The target is a dinitrogenase iron-molybdenum cofactor biosynthesis domain-containing protein from a Cyclobacteriaceae bacterium.

Target sequence: MKIAITSQNQRTVSGHAGRATRFVVFEVENGNVQSKSLIEVDKENTLHEFFHNPRVPGKMHPALEVDVMVTGSMGPGFVHHMAEFGIEPVMTDETDLDMVVQKYVDGTLNRLQPSAHHHHDHHH

Starting nanobody, numbered sequentially along the chain: QVQLVQSGGGLVQAGGSLRLSCAASVRYLAGYSVGWYRQAPGKQRELVADISRLGSANYADSGKGRFTISRDNAKNTVYLQMNRLKPEDTAVYYCHAKNRLNPGDQAWGQGTQVTVSS

Modelled complex:
């Protein structure tokens, strides 16, 4: 199982999943972390850019090759796109990357609901 | 709703090979697990192979060691490579896609005939 966490500093969970340029990816097997890697993209190649341009056959954003996407904030449009790619979206107030993974595996990770309010997206 | 279009198949001599293709025309297949099934006349449809979103494959005993399932998410396509074909492999082959997060979002391909002559 691959768990991606948006993390601009690679130590704490960041928000704004659609605009993230860095994802720390944990590969988990039988509840244990097997590896940890970084996906880094340019600001012109965020998931926001990928979803808002016409999709080109043969072109896949590397952050979409995961099972779970964890972030500090995301909008309902991003949630829709995660479902479209079969990725479980998770919004959390947990800040430590290793604690996110441990709590996700244990089923104890605090999960926030993405806001549908036009003024209260957690990006604000 | 996902929509699937199959290609490949046909008539082949025993010991021959065919590659079946299953392409999504409406959605990204990357969100779906895909299975290949076959149905011979008078028999129930049976699983041949399946592949997860991220490429983990499983095989039924009937094709194990001869058949290979693969996916190319960039081309929105899943393949079944069938080698060392036998007359008992003669059937209509169907691909099936199921969304990981929305089980009601699933579809079958139209079917393709594979005929293996002795």
């Amino acid at each position: 199982m691959k768990i991606a966490i948006t993390s601009q500093n690679q130590r704490t969970v960041s928000g704004h999943a659609g605009r993230a340029t860095r994802f720390v990816v944990f590969e988990v097997e039988n509840g244990n972390v097997q590896s940890k890697s970084l996906i880094e993209v340019d600001k012109e190649n965020t998931l926001h850019e990928f979803f808002h341009n016409p999709r080109v056959p043969g072109k896949m954003h590397p952050a979409l090759e995961v099972d779970v996407m964890v972030t500090g904030s995301m909008g309902p449009g991003f949630v829709h796109h995660m479902a479209e790619f079969g990725i479980e979206p998770v919004m959390t107030d947990e800040t430590d990357l290793d604690m996110v993974v441990q709590k996700y595996v244990d089923g104890t990770l605090n999960r926030l609901q993405p806001s549908a309010h036009h003024h209260h997206d957690h990006h604000h | 709703q996902v929509q699937l279009v199959q290609s490949g198949g046909g008539l082949v001599q025993a010991g021959g090979s065919l590659r079946l293709s299953c392409a999504a025309s409406v959605r990204y297949l990357a969100g779906y697990s895909v299975g290949w099934y076959r149905q011979a006349p008078g028999k129930q449809r049976e699983l041949v192979a399946d592949i997860s979103r991220l490429g983990s494959a499983n095989y039924a005993d009937s094709g194990k060691g001869r058949f290979t399932i693969s996916r190319d998410n960039a081309k929105n396509t899943v393949y079944l490579q069938m080698n060392r074909l036998k007359p008992e492999d003669t059937a209509v082959y169907y691909c099936h896609a199921k969304n990981r997060l929305n089980p009601g979002d699933q579809a079958w391909g139209q079917g393709t005939q594979v005929t293996v002559s002795s």

All structures and outcomes here are computed predictions, and none has been measured in an experiment.

Engineered into the starting binder, our first template, the Gly31 to Lys mutation is predicted to loosen binding greatly. Gly31, in CDR1, just grazes the target's Glu84, Phe85 and Gly86, and with lysine there the model finds no reliable binding pose. A positive charge near Glu84 looks attractive, but there may be no room for the side chain that carries it.

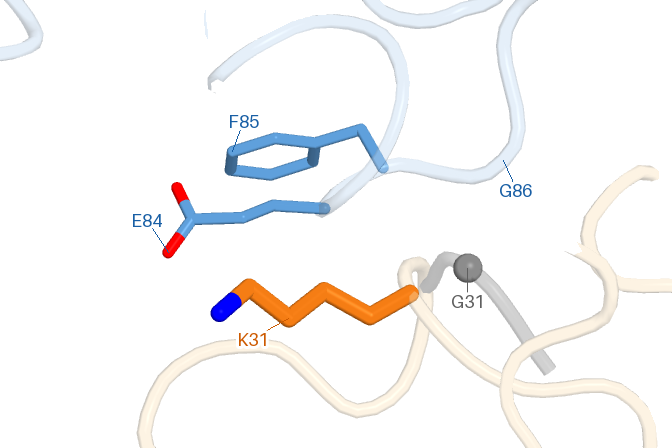
Gly31 to Lys near target Glu84, Phe85 and Gly86, with the old residue gray, the new side chain orange and target residues blue. The close-ups each come from a single predicted structure, whose polar contacts are dashed; the discussion ignores those that don't recur across predictions.

The Arg53 to Leu variant is predicted to be a far weaker binder than the template. Arg53, in CDR2, forms a salt bridge with the target's Asp67 and hydrogen bonds to the backbone of Val66, Phe85 and Gly86. Leucine can make none of these bonds, which probably explains why the variant has no settled pose.

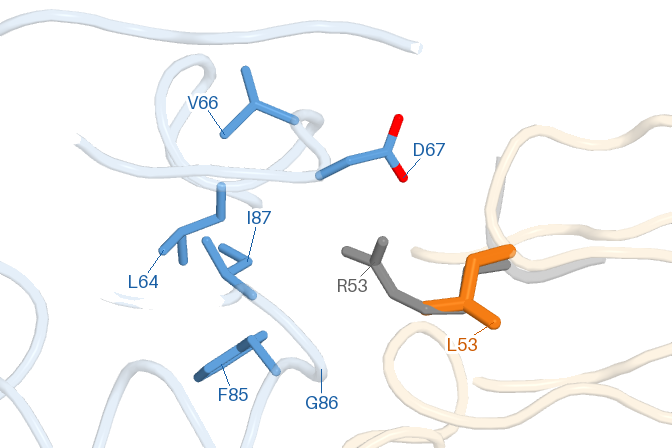
Arg53 to Leu, overlaid on the template's pose, with target Val66, Asp67, Phe85 and Gly86.

The next step pairs Val34 to Phe with Arg53 to Trp, and predicted affinity falls sharply. Val34, in CDR1, has no lasting contact with the target, while tryptophan at 53 lacks arginine's charge and most of its hydrogen bond donors. The variant cannot be placed with confidence. Losing Arg53 could be enough to explain this, though the two effects are not separated.

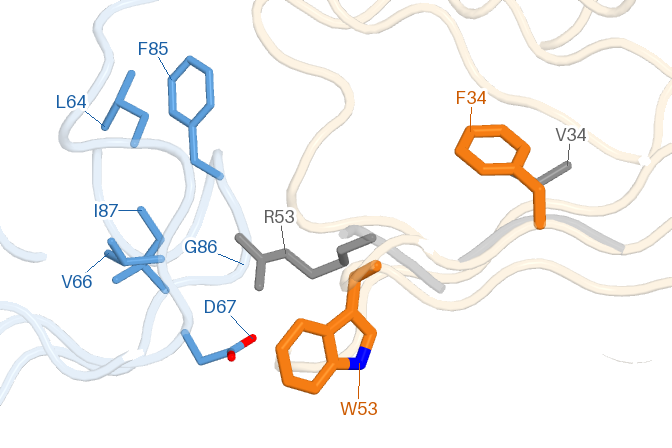
Val34 to Phe and Arg53 to Trp, overlaid on the template's pose, with target Val66, Asp67, Phe85 and Gly86.

Introduced into the template, the Asn99 to Tyr mutation tightens predicted binding. Asn99, in CDR3, makes no consistent contact, whereas tyrosine hydrogen bonds to the backbone of the target's Ala83 and rests against Gly86. Its longer reach plausibly closes a gap. Among other shifts, the binder's Arg100 gains a salt bridge with target Asp67, while its Tyr28 and Leu54 stop packing against target Arg55 and Val66, respectively. This variant becomes the template.

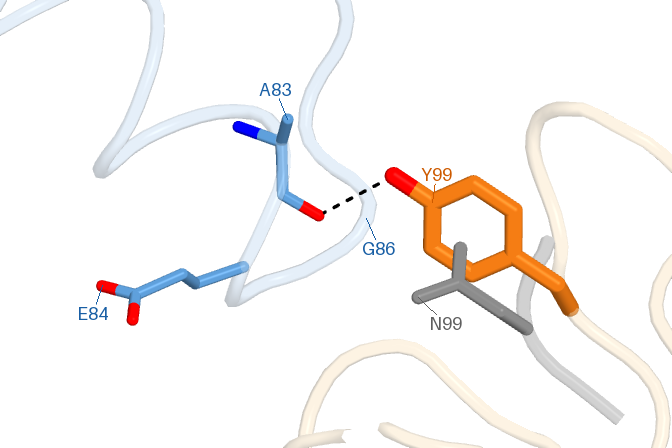
Asn99 to Tyr beside target Ala83, Glu84 and Gly86.

The Leu101 to Phe variant is modelled as a stronger binder than the template. Leu101, in CDR3, lies against the target's Gly86 and Glu88, and phenylalanine covers Ile87 as well, suggesting that a broad, flat ring fits this stretch better. The binder's Tyr28 and Leu54 regain their contacts with target Arg55 and Val66, although Arg100 loses its salt bridge. Phe101 joins Tyr99 in the template.

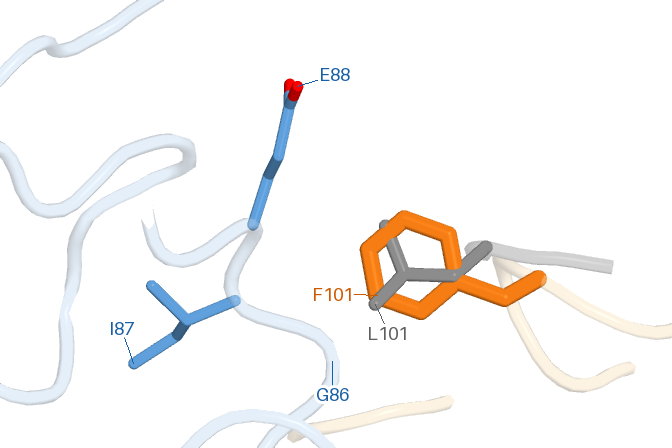
Leu101 to Phe beside target Gly86, Ile87 and Glu88.

Consider Tyr99 to Leu together with Gly104 to Asp: the pair greatly weakens predicted affinity. Leucine cannot make the hydrogen bond to target Ala83, and no dependable pose remains. Gly104 has no regular target contact, but replacing a flexible glycine with a charged residue could reshape CDR3. Either mutation may be responsible.

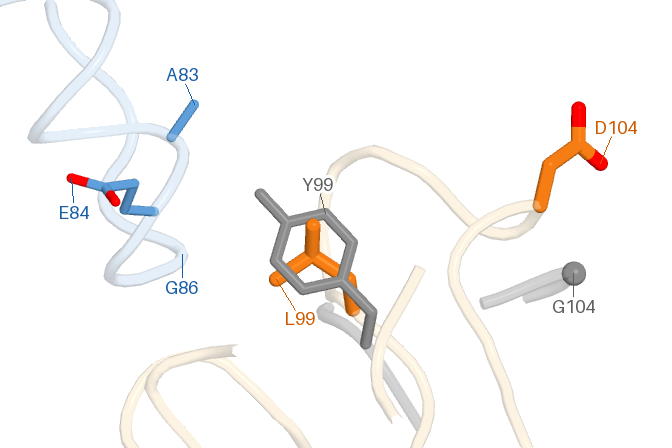
Tyr99 to Leu and Gly104 to Asp, with target Ala83, Glu84 and Gly86.

Built into the template, the Leu54 to Asp mutation is expected to loosen binding severely. Leu54, in CDR2, packs against the target's Glu65 and Val66, and the variant has no well-defined pose. Aspartate removes nonpolar surface and puts a negative charge near target Glu65 and Asp67, so lost packing and repulsion are both plausible causes.

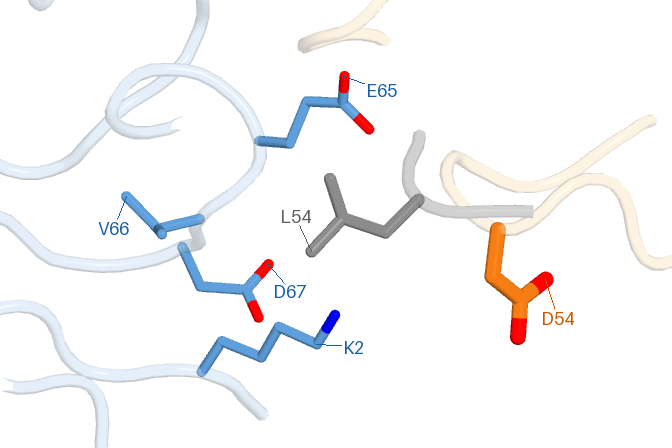
Leu54 to Asp near target Lys2, Glu65, Val66 and Asp67.

The Arg53 to Tyr variant is computed to bind far more weakly than the template. No convincing pose emerges. A single neutral hydroxyl seems a poor substitute for the guanidinium group, which can pair with target Asp67 while donating hydrogen bonds to nearby backbone.

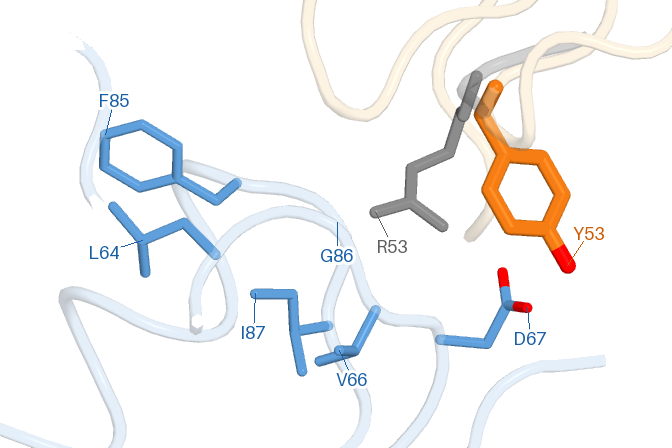
Arg53 to Tyr, overlaid on the template's pose, with target Val66, Asp67, Phe85 and Gly86.

Now take Gly31 to Tyr: predicted affinity drops steeply. Glycine's light contact with target Glu84, Phe85 and Gly86 gives way to an uncertain pose. Lysine and tyrosine differ in chemistry yet fare alike, which suggests that this position needs glycine's small size or its backbone freedom.

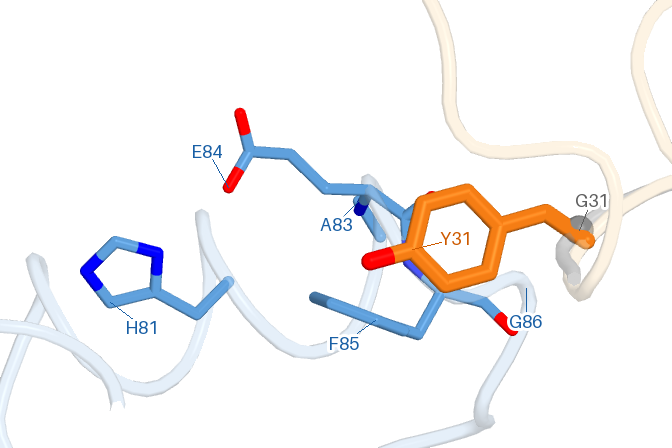
Gly31 to Tyr, overlaid on the template's pose, with target His81, Glu84, Phe85 and Gly86.

Placed in the template, the Tyr28 to Asn mutation greatly loosens modelled binding. Tyr28, in CDR1, hydrogen bonds to the target's Arg55 and packs against Arg55, Glu84 and Phe85. Asparagine may be too short to reach this patch, and the variant does not dock reliably.

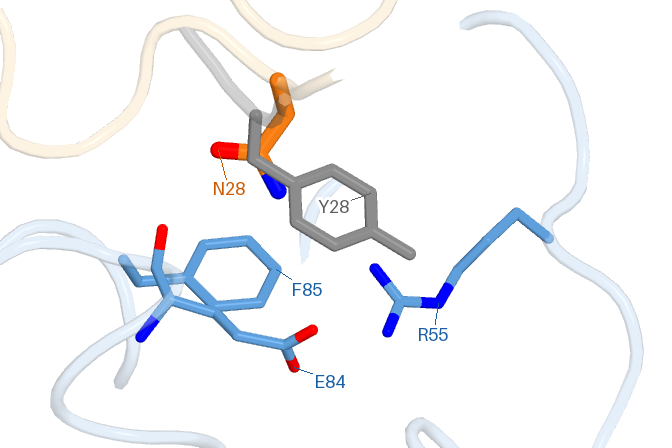
Tyr28 to Asn, overlaid on the template's pose, with target Arg55, Glu84 and Phe85.

The Tyr99 to Arg variant is predicted to be a much weaker binder than the template. Arginine could in principle replace tyrosine's hydrogen bond to target Ala83, yet no clear pose is found. Its charge or flexibility may be unsuitable, but the contacts do not settle why.

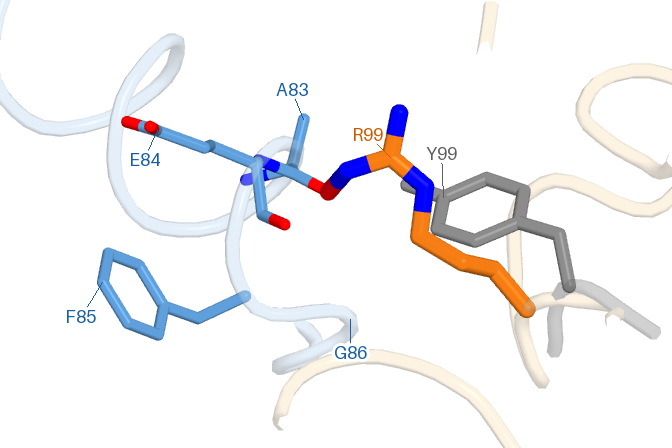
Tyr99 to Arg near target Ala83, Glu84, Phe85 and Gly86.

The next step combines Tyr28 to Gln with Ala30 to Met, and predicted affinity improves greatly. Gln28 gives up the target's Arg55 but still lies against Glu84 and Phe85. Also in CDR1, Ala30 touches only target Phe85, whereas methionine reaches Met60, Leu64 and Glu65 too. Filling this largely hydrophobic patch with a flexible, nonpolar side chain is a plausible explanation, but neither mutation is tested alone, so the gain belongs to the pair. Both enter the template.

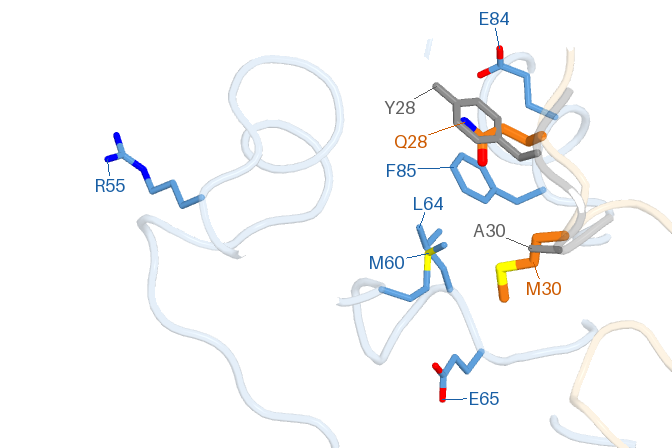
Tyr28 to Gln and Ala30 to Met, with target Arg55, Met60, Leu64, Glu65, Glu84 and Phe85.

Engineered together into the template, Arg53 to Glu and Phe101 to Tyr are predicted to loosen binding drastically. The binder adopts a different pose, in which Glu53 only brushes the target's Ala83 and all of arginine's bonds are gone. Tyr101 keeps the contacts with target Gly86, Ile87 and Glu88 and adds Pro89. Charge reversal beside target Asp67 is the likelier cause, and the effect of Tyr101 alone remains unknown.

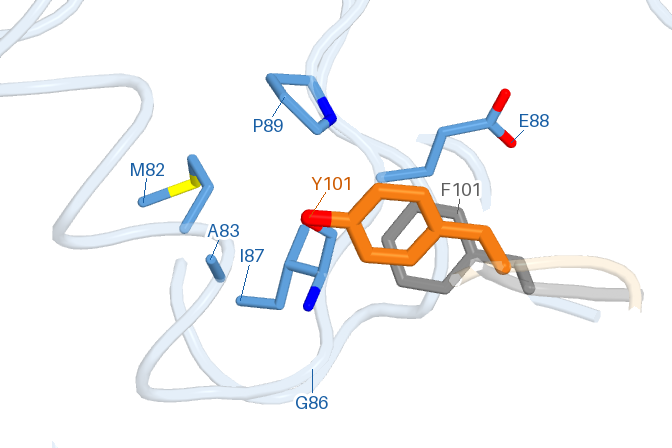
Phe101 to Tyr, with the template overlaid on the variant's pose, near target Gly86, Ile87, Glu88 and Pro89.

The Arg100 to Tyr variant is modelled as a far weaker binder than the template. Arg100, in CDR3, hydrogen bonds to the backbone of the target's Asp67 and Gly86 and leans against Asp67. A rigid, neutral ring probably cannot bridge these two loops, and the model no longer places the binder reliably.

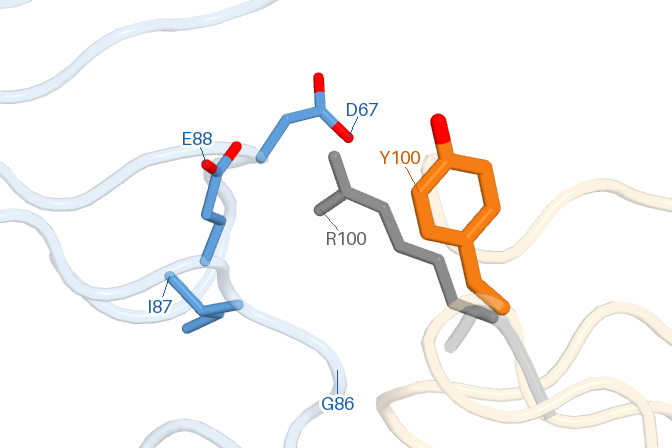
Arg100 to Tyr, overlaid on the template's pose, with target Asp67, Gly86, Ile87 and Glu88.

Consider Arg100 to Lys: it weakens predicted affinity, though less than tyrosine does. Lysine keeps the backbone hydrogen bond to target Gly86 and packs there, but loses contact with Asp67. A new contact between the binder's Phe101 and target Ala83 does not make up the difference. Charge alone appears insufficient without arginine's branched set of donors, and the template keeps Arg100.

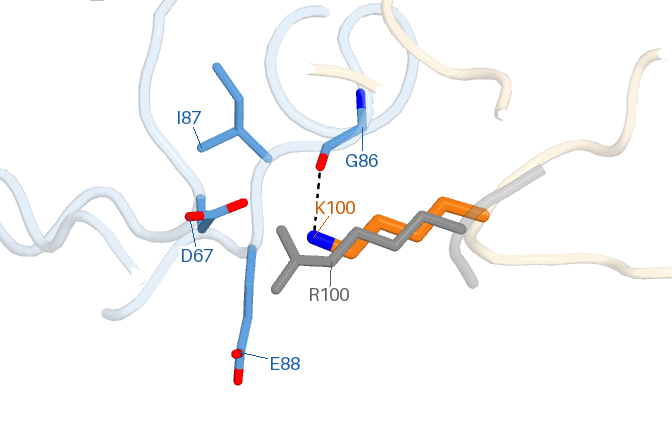
Arg100 to Lys beside target Asp67, Gly86, Ile87 and Glu88.

The best design overall carries Tyr28 to Gln, Ala30 to Met, Asn99 to Tyr and Leu101 to Phe. It is predicted to bind far better than the starting nanobody, and its interface is modelled with confidence.

Final sequence: QVQLVQSGGGLVQAGGSLRLSCAASVRQLMGYSVGWYRQAPGKQRELVADISRLGSANYADSGKGRFTISRDNAKNTVYLQMNRLKPEDTAVYYCHAKYRFNPGDQAWGQGTQVTVSS

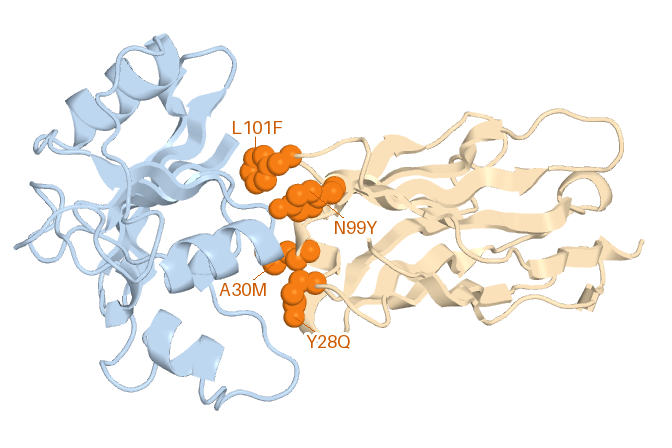
The final complex, with the target pale blue, the binder pale orange and the side chains that differ from the start as orange spheres.

The predictions favor a binder that grips the target's loops around Asp67 and Gly86 with arginines at positions 53 and 100. Both bond to the target's backbone, and Arg53 adds a salt bridge to Asp67. Around this polar core, they favor tyrosine at 99 to reach target Ala83, phenylalanine at 101 to cover Gly86 through Glu88, and a nonpolar leucine at 54 against Glu65 and Val66. In CDR1 they favor Gln28 and Met30 as a pair, the first against target Glu84 and Phe85 and the second extending to Met60 and Leu64.

They argue against replacing either arginine, even with lysine at 100, and against a large side chain at 31, aspartate at 54, asparagine at 28 or arginine at 99.